# Reading the interface of a minibinder for a recombinase domain

The starting design is a helical minibinder of 71 residues, modelled against the resolvase/invertase-type recombinase catalytic domain-containing protein of Carbonactinospora thermoautotrophica. Its fourth helix lies across a hydrophobic patch on the target's helices, flanked by the preceding loop and the binder's first helix.

Target sequence: MPPLVFGYVRASNVVDAATYVDRLQRAAVCEGMVLVDVFVERDSSHTAFFAMLDRLCFDEAEGVLVLAEQHWDDEFRMLAAQFIDDSGAWLYVVREVEHSS

Starting binder: MNVEEIIEIFKEAKRSGLQGTPEGYEYIREKVGAEIFDKVEKIAKENYPDIRSDLAFYQLFMFVLSEILKQ

In silico complex, binder last:
Amino acid sequence: MPPLVFGYVRASNVVDAATYVDRLQRAAVCEGMVLVDVFVERDSSHTAFFAMLDRLCFDEAEGVLVLAEQHWDDEFRMLAAQFIDDSGAWLYVVREVEHSS
Amino acid sequence: MNVEEIIEIFKEAKRSGLQGTPEGYEYIREKVGAEIFDKVEKIAKENYPDIRSDLAFYQLFMFVLSEILKQ
């Protein structure tokens, strides 16, 4: 059974959010994962992040995908990785796609 | 109390298996005092009313605590 994963993105507008979600979906397909939901954070709040942690603690997904250029601030990034790990999930950072020949 | 002391509390709770337990919260309350503890709890519950997991709420509590103590 393929791993069920969540996605987490920070985006200030709908167009960027859709672009980031599309990149996560493509990465999930490439890695053989099922992206079951994406949590979108629109501002400096952390509401969507903690909602995602809550669902992880109920085992709704085993992993979280984020984009490498998506930012938490440096301090929160360390805490976020710790919180995801403590919730029983792993964090996968999606890198930029290299050009193919 | 400072951020380094919060980090130590968090690490100790994890090592002791106390994250999200009454014992874990009592340890925090002892270290930060009842006034700060009650303020953090109120903020966490008011701003994140949909959190239902004990562990997720504990993580949220520690985050809110760290934010308050940075001031």

All structures and binding effects here are inferred by computation, not observed in experiments. Each variant makes replacements in the binder and is compared with the baseline, the best design up to that point.

## 1. F10->Y/L55->I/F63->M

Problem: Binder F10 rests on target Q82 and F83, L55 on target C57, and F63 among target H46, F50, F76 and F83. Does F10->Y/L55->I/F63->M favour or disfavour predicted binding?

Solution: It disfavours predicted binding, so the baseline stays. The new side chains keep those partners, while Y10 adds a hydrogen bond to target D86 and M63 reaches target L79. Binder K14 and Q19, however, lose polar links to target D85 and D86 respectively. Those losses, or removing a ring from an aromatic cluster, may outweigh the gains.

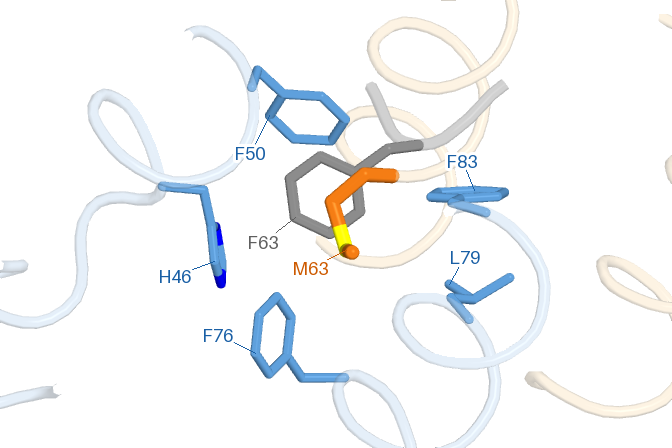
F63->M beside target H46, F50, F76, L79 and F83, with the old side chain gray, the new one orange and target residues blue. In every panel, a dashed line is a polar contact in that particular model; some don't hold up in repeat predictions, and the text doesn't count them.

## 2. L55->A/Q59->L

Problem: Binder L55 touches target C57, while Q59 lies against target F83 and hydrogen-bonds to its backbone and to target S87. Would L55->A/Q59->L change predicted binding strength?

Solution: No, essentially not, and the baseline is kept. A55 only grazes target C57. L59 gives up the hydrogen bonds but nestles against target L53, F83 and D86, so nonpolar contact may compensate.

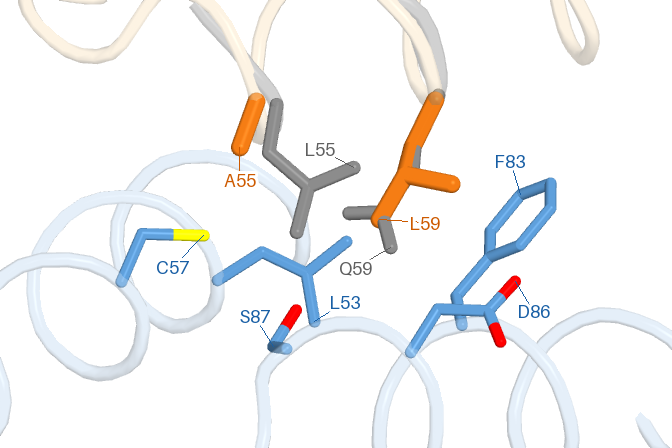
L55->A/Q59->L with target L53, C57, F83, D86 and S87.

## 3. Q19->M

Problem: Binder Q19, in a loop, hydrogen-bonds to target D86. Does the binder attach better in the model after Q19->M?

Solution: No, it is predicted to attach about as before, and Q19 stays. Methionine makes no lasting target contact, and binder F10 slips off target Q82 and F83. The hydrogen bond seems to add little, perhaps because water can satisfy the same groups.

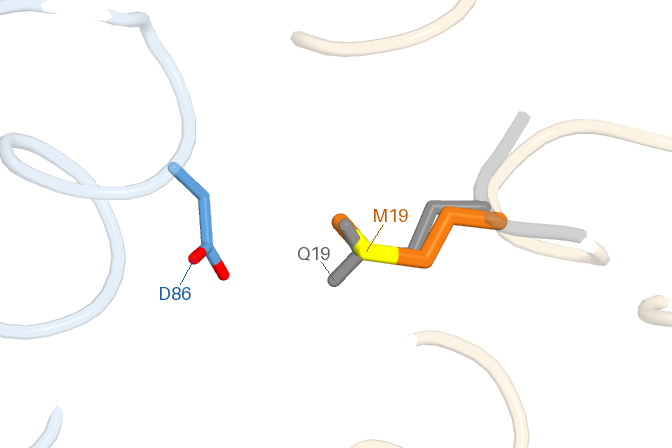
Q19->M near target D86.

## 4. S53->F/Q59->E/F63->M

Problem: Binder S53 touches target C57 and F58 and makes a backbone hydrogen bond with target D54. Binder Q59 bonds to target F83 and S87, and F63 occupies the aromatic cluster. How does S53->F/Q59->E/F63->M affect predicted recognition?

Solution: Predicted recognition suffers greatly, and the variant is dropped. No reliable binding arrangement emerges. Since M63 allows one in variant 1, suspicion falls more on the others: phenylalanine may crowd position 53, and glutamate brings negative charge near target D86.

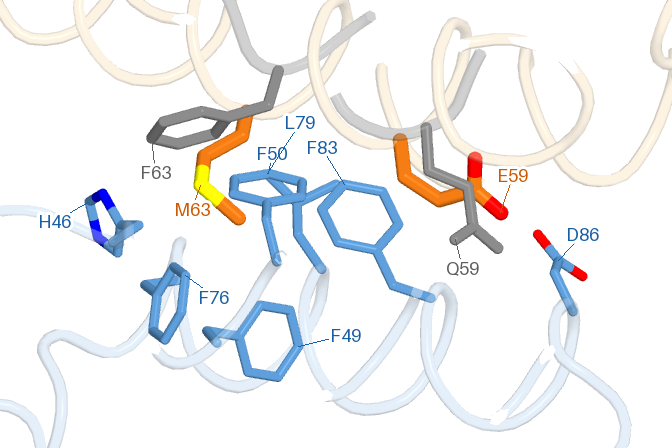
Q59->E/F63->M with target residues including F50, F76, F83 and D86.

## 5. R52->M/L55->V

Problem: Binder R52 leans on target F58 and forms a backbone hydrogen bond with target D54, while L55 meets target C57. Is R52->M/L55->V expected to favour binding?

Solution: It is expected to disfavour binding, leaving the baseline in place. Both positions keep their partners. Binder F10 leaves target Q82 and F83, but it does so without penalty in variant 3, so the contacts offer no clear explanation. Losing a positive charge beside an acidic surface may contribute.

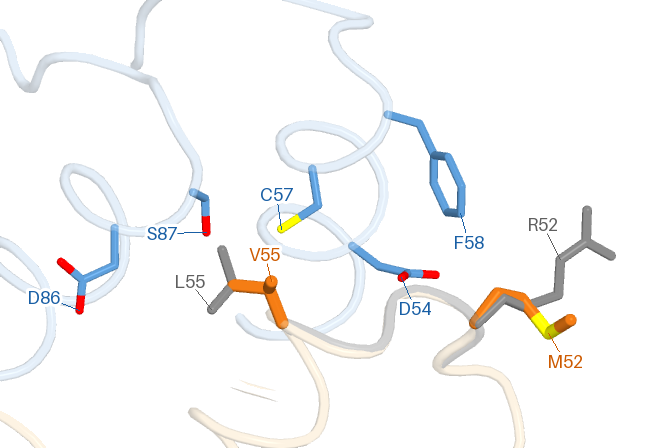
R52->M/L55->V with target residues including D54, C57 and F58.

## 6. L55->H/F63->W

Problem: Binder L55 covers target C57, and F63 fits among target H46, F50, F76 and F83. Would L55->H/F63->W leave the modelled binding any different?

Solution: Yes, modelled binding is weaker, and neither replacement is kept. H55 trades target C57 for a hydrogen bond to the backbone of target D86, and W63 adds target L79. Binder Q59 loses its bond to the backbone of target F83, and F10 loses its contacts. The larger ring may displace its neighbours, though the histidine could also be responsible.

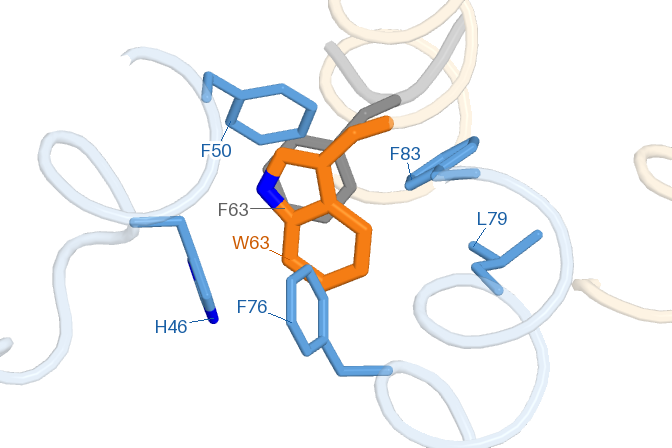
F63->W among target H46, F50, F76, L79 and F83.

## 7. S66->L

Problem: Binder S66, on the fourth helix, has no consistent contact with the target. After S66->L, is the binder predicted to attach better?

Solution: Yes, it is predicted to attach better, and this becomes the baseline. L66 reaches target L79, probably extending the hydrophobic interface over a surface that serine is too short and polar to cover. The gain comes even though binder F10 lets go of target Q82 and F83.

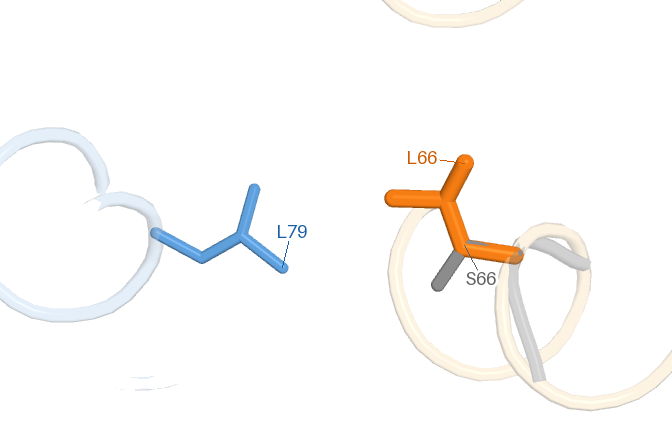
S66->L beside target L79.

## 8. I51->T

Problem: Binder I51, in the loop before the fourth helix, presses against target F50 and D54. What does I51->T do to computed recognition?

Solution: Computed recognition suffers, so I51 remains. Threonine loses target F50 and just brushes D54. Both side chains are beta-branched, which suggests that isoleucine's extra reach and nonpolar surface are what suit the aromatic ring.

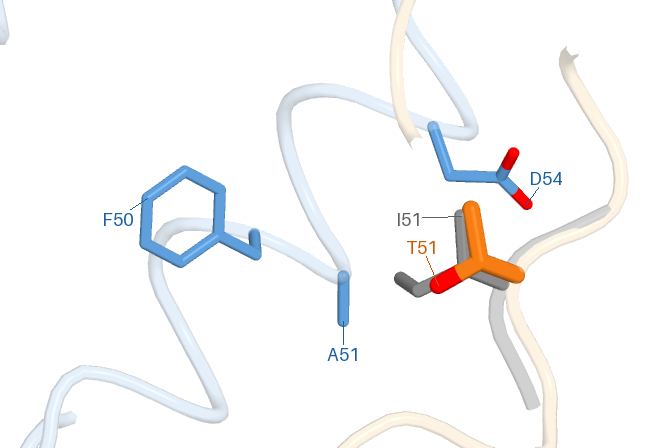
I51->T with target F50, A51 and D54.

## 9. S53->A/L60->V

Problem: Binder S53 sits against target C57 and F58, with a backbone hydrogen bond to target D54, and L60 touches target F50. Does S53->A/L60->V favour or disfavour binding in the model?

Solution: It favours modelled binding, and both replacements join L66 in the baseline. The partners are unchanged, so the contacts do not explain the gain. Alanine may suit its nonpolar neighbours better, or valine may fit more comfortably against target F50, but neither is tested alone.

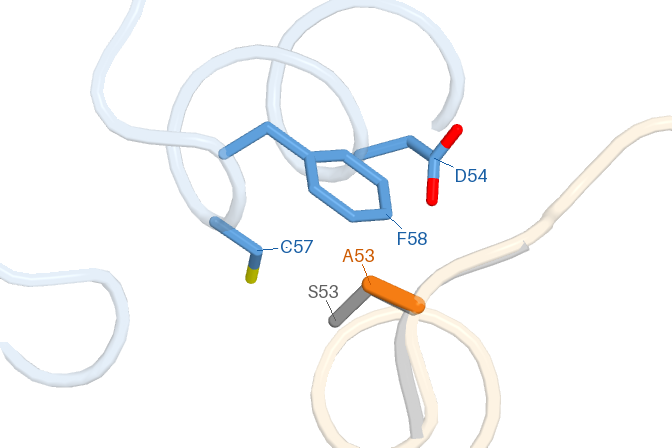
S53->A with target D54, C57 and F58.

## 10. K14->Y/A53->H/V60->H

Problem: Binder K14 forms salt bridges with target D85 and D86, A53 adjoins target D54, C57 and F58, and V60 meets target F50. Would K14->Y/A53->H/V60->H alter predicted binding?

Solution: Yes, predicted binding is much weaker, and the baseline stands. Y14 loses the salt bridges and hardly reaches target D86. The histidines keep their positions' partners, but binder I51 comes away from target F50 and D54. Lost charge pairing and crowding by the polar rings are both plausible causes.

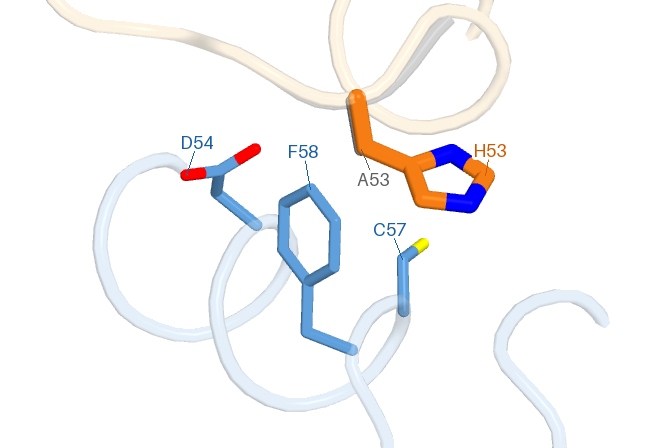
A53->H with target D54, C57 and F58.

## 11. Y48->I

Problem: Binder Y48, in the loop, lies against target T47 and F50. Is attachment expected to improve after Y48->I?

Solution: No, the binder is expected to attach far less well, and Y48 is retained. Isoleucine touches the same residues, so the contacts alone do not account for the drop. A broad, flat ring may cover this surface, or support the loop, in a way that a branched side chain cannot.

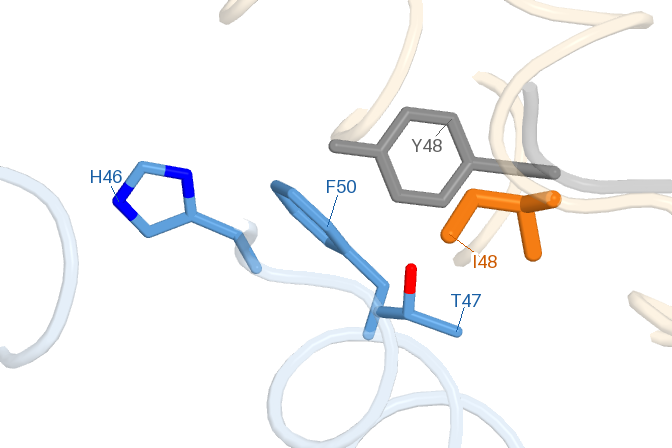
Y48->I with target H46, T47 and F50.

## 12. Y27->F

Problem: Binder Y27, on the second helix, makes no persistent target contact. What is the effect of Y27->F on predicted recognition?

Solution: Predicted recognition looks essentially the same, and the baseline is unchanged. F27 also stays clear of the target. Removing a hydroxyl away from the interface probably matters little while the ring is preserved.

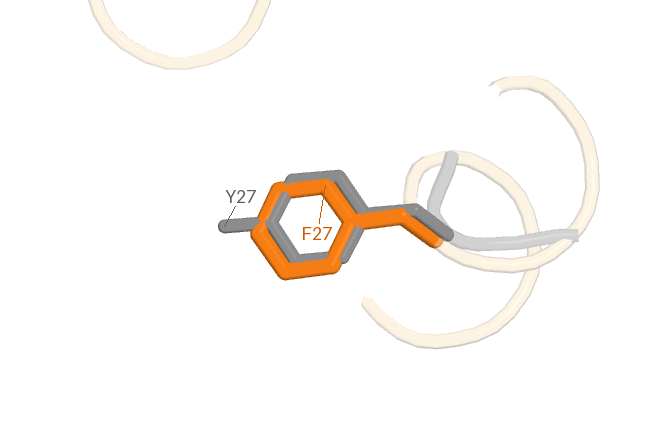
Y27->F, with no target residue near enough to draw.

## 13. I51->K/A53->V/Q59->I

Problem: Binder I51 touches target F50 and D54, and A53 meets target D54, C57 and F58. Binder Q59 rests on target L53 and F83, hydrogen-bonding to the F83 backbone and S87. Does I51->K/A53->V/Q59->I favour computed binding?

Solution: It strongly disfavours computed binding and is set aside. The binder shifts: K51 and V53 have no stable partners, I59 moves onto target F50, and binder R52 loses its backbone bond with target D54. Charge at position 51 or branching at 53 may unseat the loop, although I59 could share the blame.

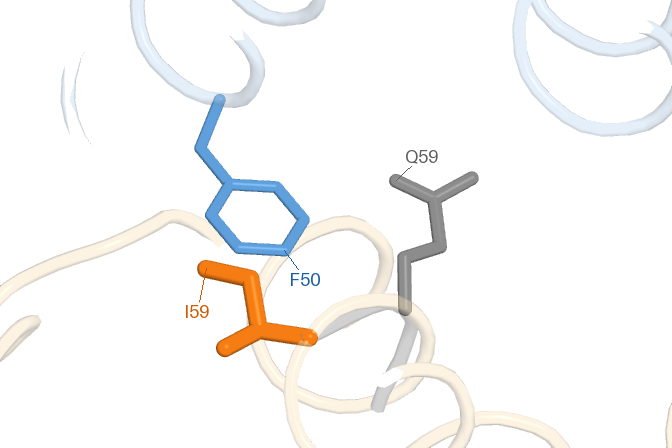
Q59->I near target F50, with the old binder laid onto the new pose.

## 14. I7->V/F10->L/F37->Y

Problem: In the baseline, binder I7 and F10 on the first helix and F37 on the third all lack steady target contacts. Would I7->V/F10->L/F37->Y change the expected binding strength?

Solution: Yes, stronger binding is expected, and all three enter the baseline. V7 meets target M78 and Q82, and L10 meets target Q82 and F83, while Y37 stays off the interface. Binder V3, K11 and Q19 gain contacts with target M78, Q82 and D86 respectively. Smaller side chains may let the first helix settle closer, though no replacement can be credited individually.

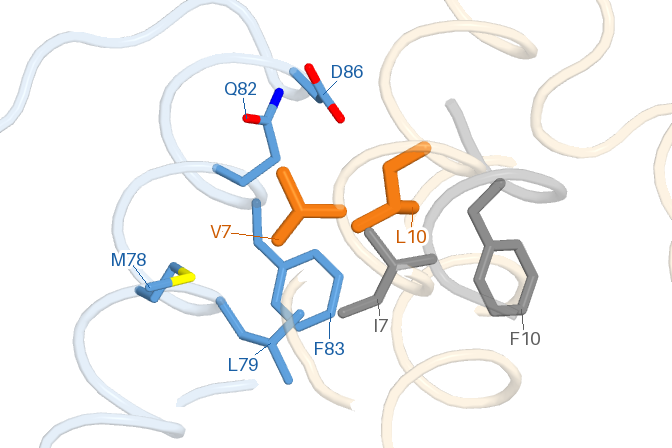
I7->V/F10->L with target M78, L79, Q82, F83 and D86.

## 15. L10->A/A53->V

Problem: Binder L10 lies on target Q82 and F83, and A53 sits by target D54, C57 and F58. Does L10->A/A53->V make the binder attach better in the model?

Solution: No, predicted attachment is far poorer, so the baseline holds. The model finds no convincing placement. Alanine may leave a gap under the first helix while valine crowds the loop, disturbing both flanks together.

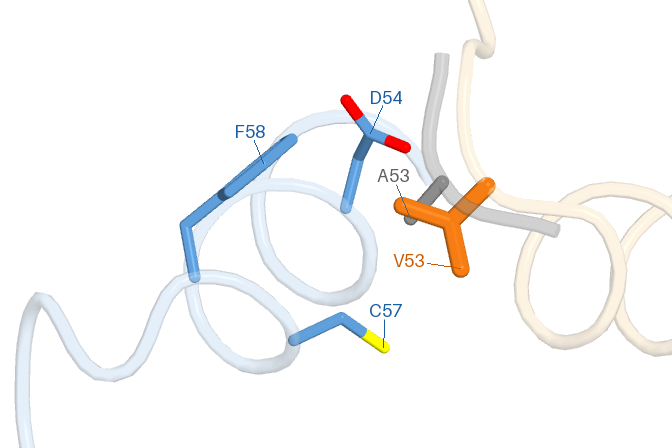
A53->V with target D54, C57 and F58.

## 16. L10->A/K11->R

Problem: Binder L10 touches target Q82 and F83, and K11 also touches target Q82. How does L10->A/K11->R affect modelled recognition?

Solution: Modelled recognition suffers badly, and the variant is discarded. A10 scarcely reaches target Q82, and R11 has no regular partner. Binder V7, Q19 and F63 lose contact with target Q82, D86 and F83 respectively. Both variants containing A10 fare much worse, suggesting that leucine's bulk helps seat this helix, although A10 is never tested alone.

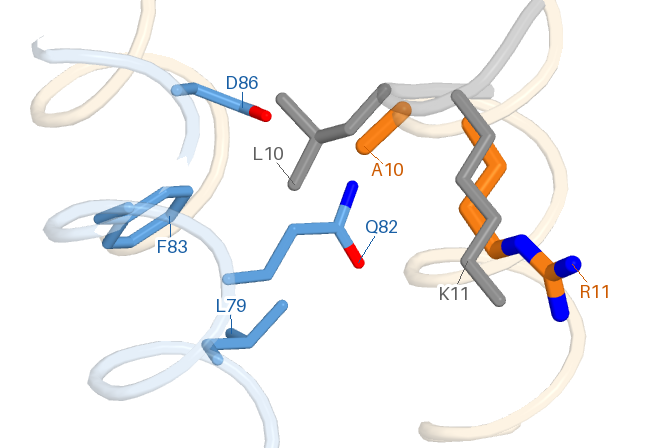
L10->A/K11->R with target L79, Q82, F83 and D86.

## What the target asks of a binder

The best design is variant 14, which carries I7->V/F10->L/F37->Y/S53->A/L60->V/S66->L. It is predicted to bind far better than the start, with a confidently modelled interface.

Final binder: MNVEEIVEILKEAKRSGLQGTPEGYEYIREKVGAEIYDKVEKIAKENYPDIRADLAFYQVFMFVLLEILKQ

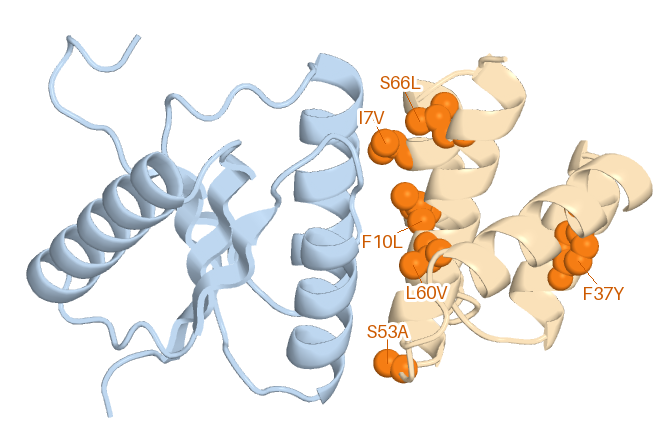
The final complex, with the target pale blue, the binder pale orange and side chains that differ from the start as orange spheres.

The predictions favour nonpolar cover for the target's hydrophobic patch. Binder Y48, I51 and V60 gather around target F50, F63 joins the cluster of target H46, F50, F76 and F83, and L66 covers target L79. Single replacements give the firmest support to tyrosine at 48, isoleucine at 51 and leucine at 66.

On the flanks, the predictions favour modest aliphatic side chains at binder positions 7 and 10, facing target M78, Q82 and F83. They also favour a small residue at binder position 53, where the loop makes backbone hydrogen bonds with target D54. Binder Q59 bonds to target F83 and S87, and K70 pairs with target E75, although Q59's bonds appear replaceable, as does that of binder Q19.

In the binder, the predictions argue against isoleucine at 48 and threonine at 51. On the weaker evidence of combined replacements, they also argue against bulky or branched residues at 53, alanine at 10, and methionine or tryptophan at 63.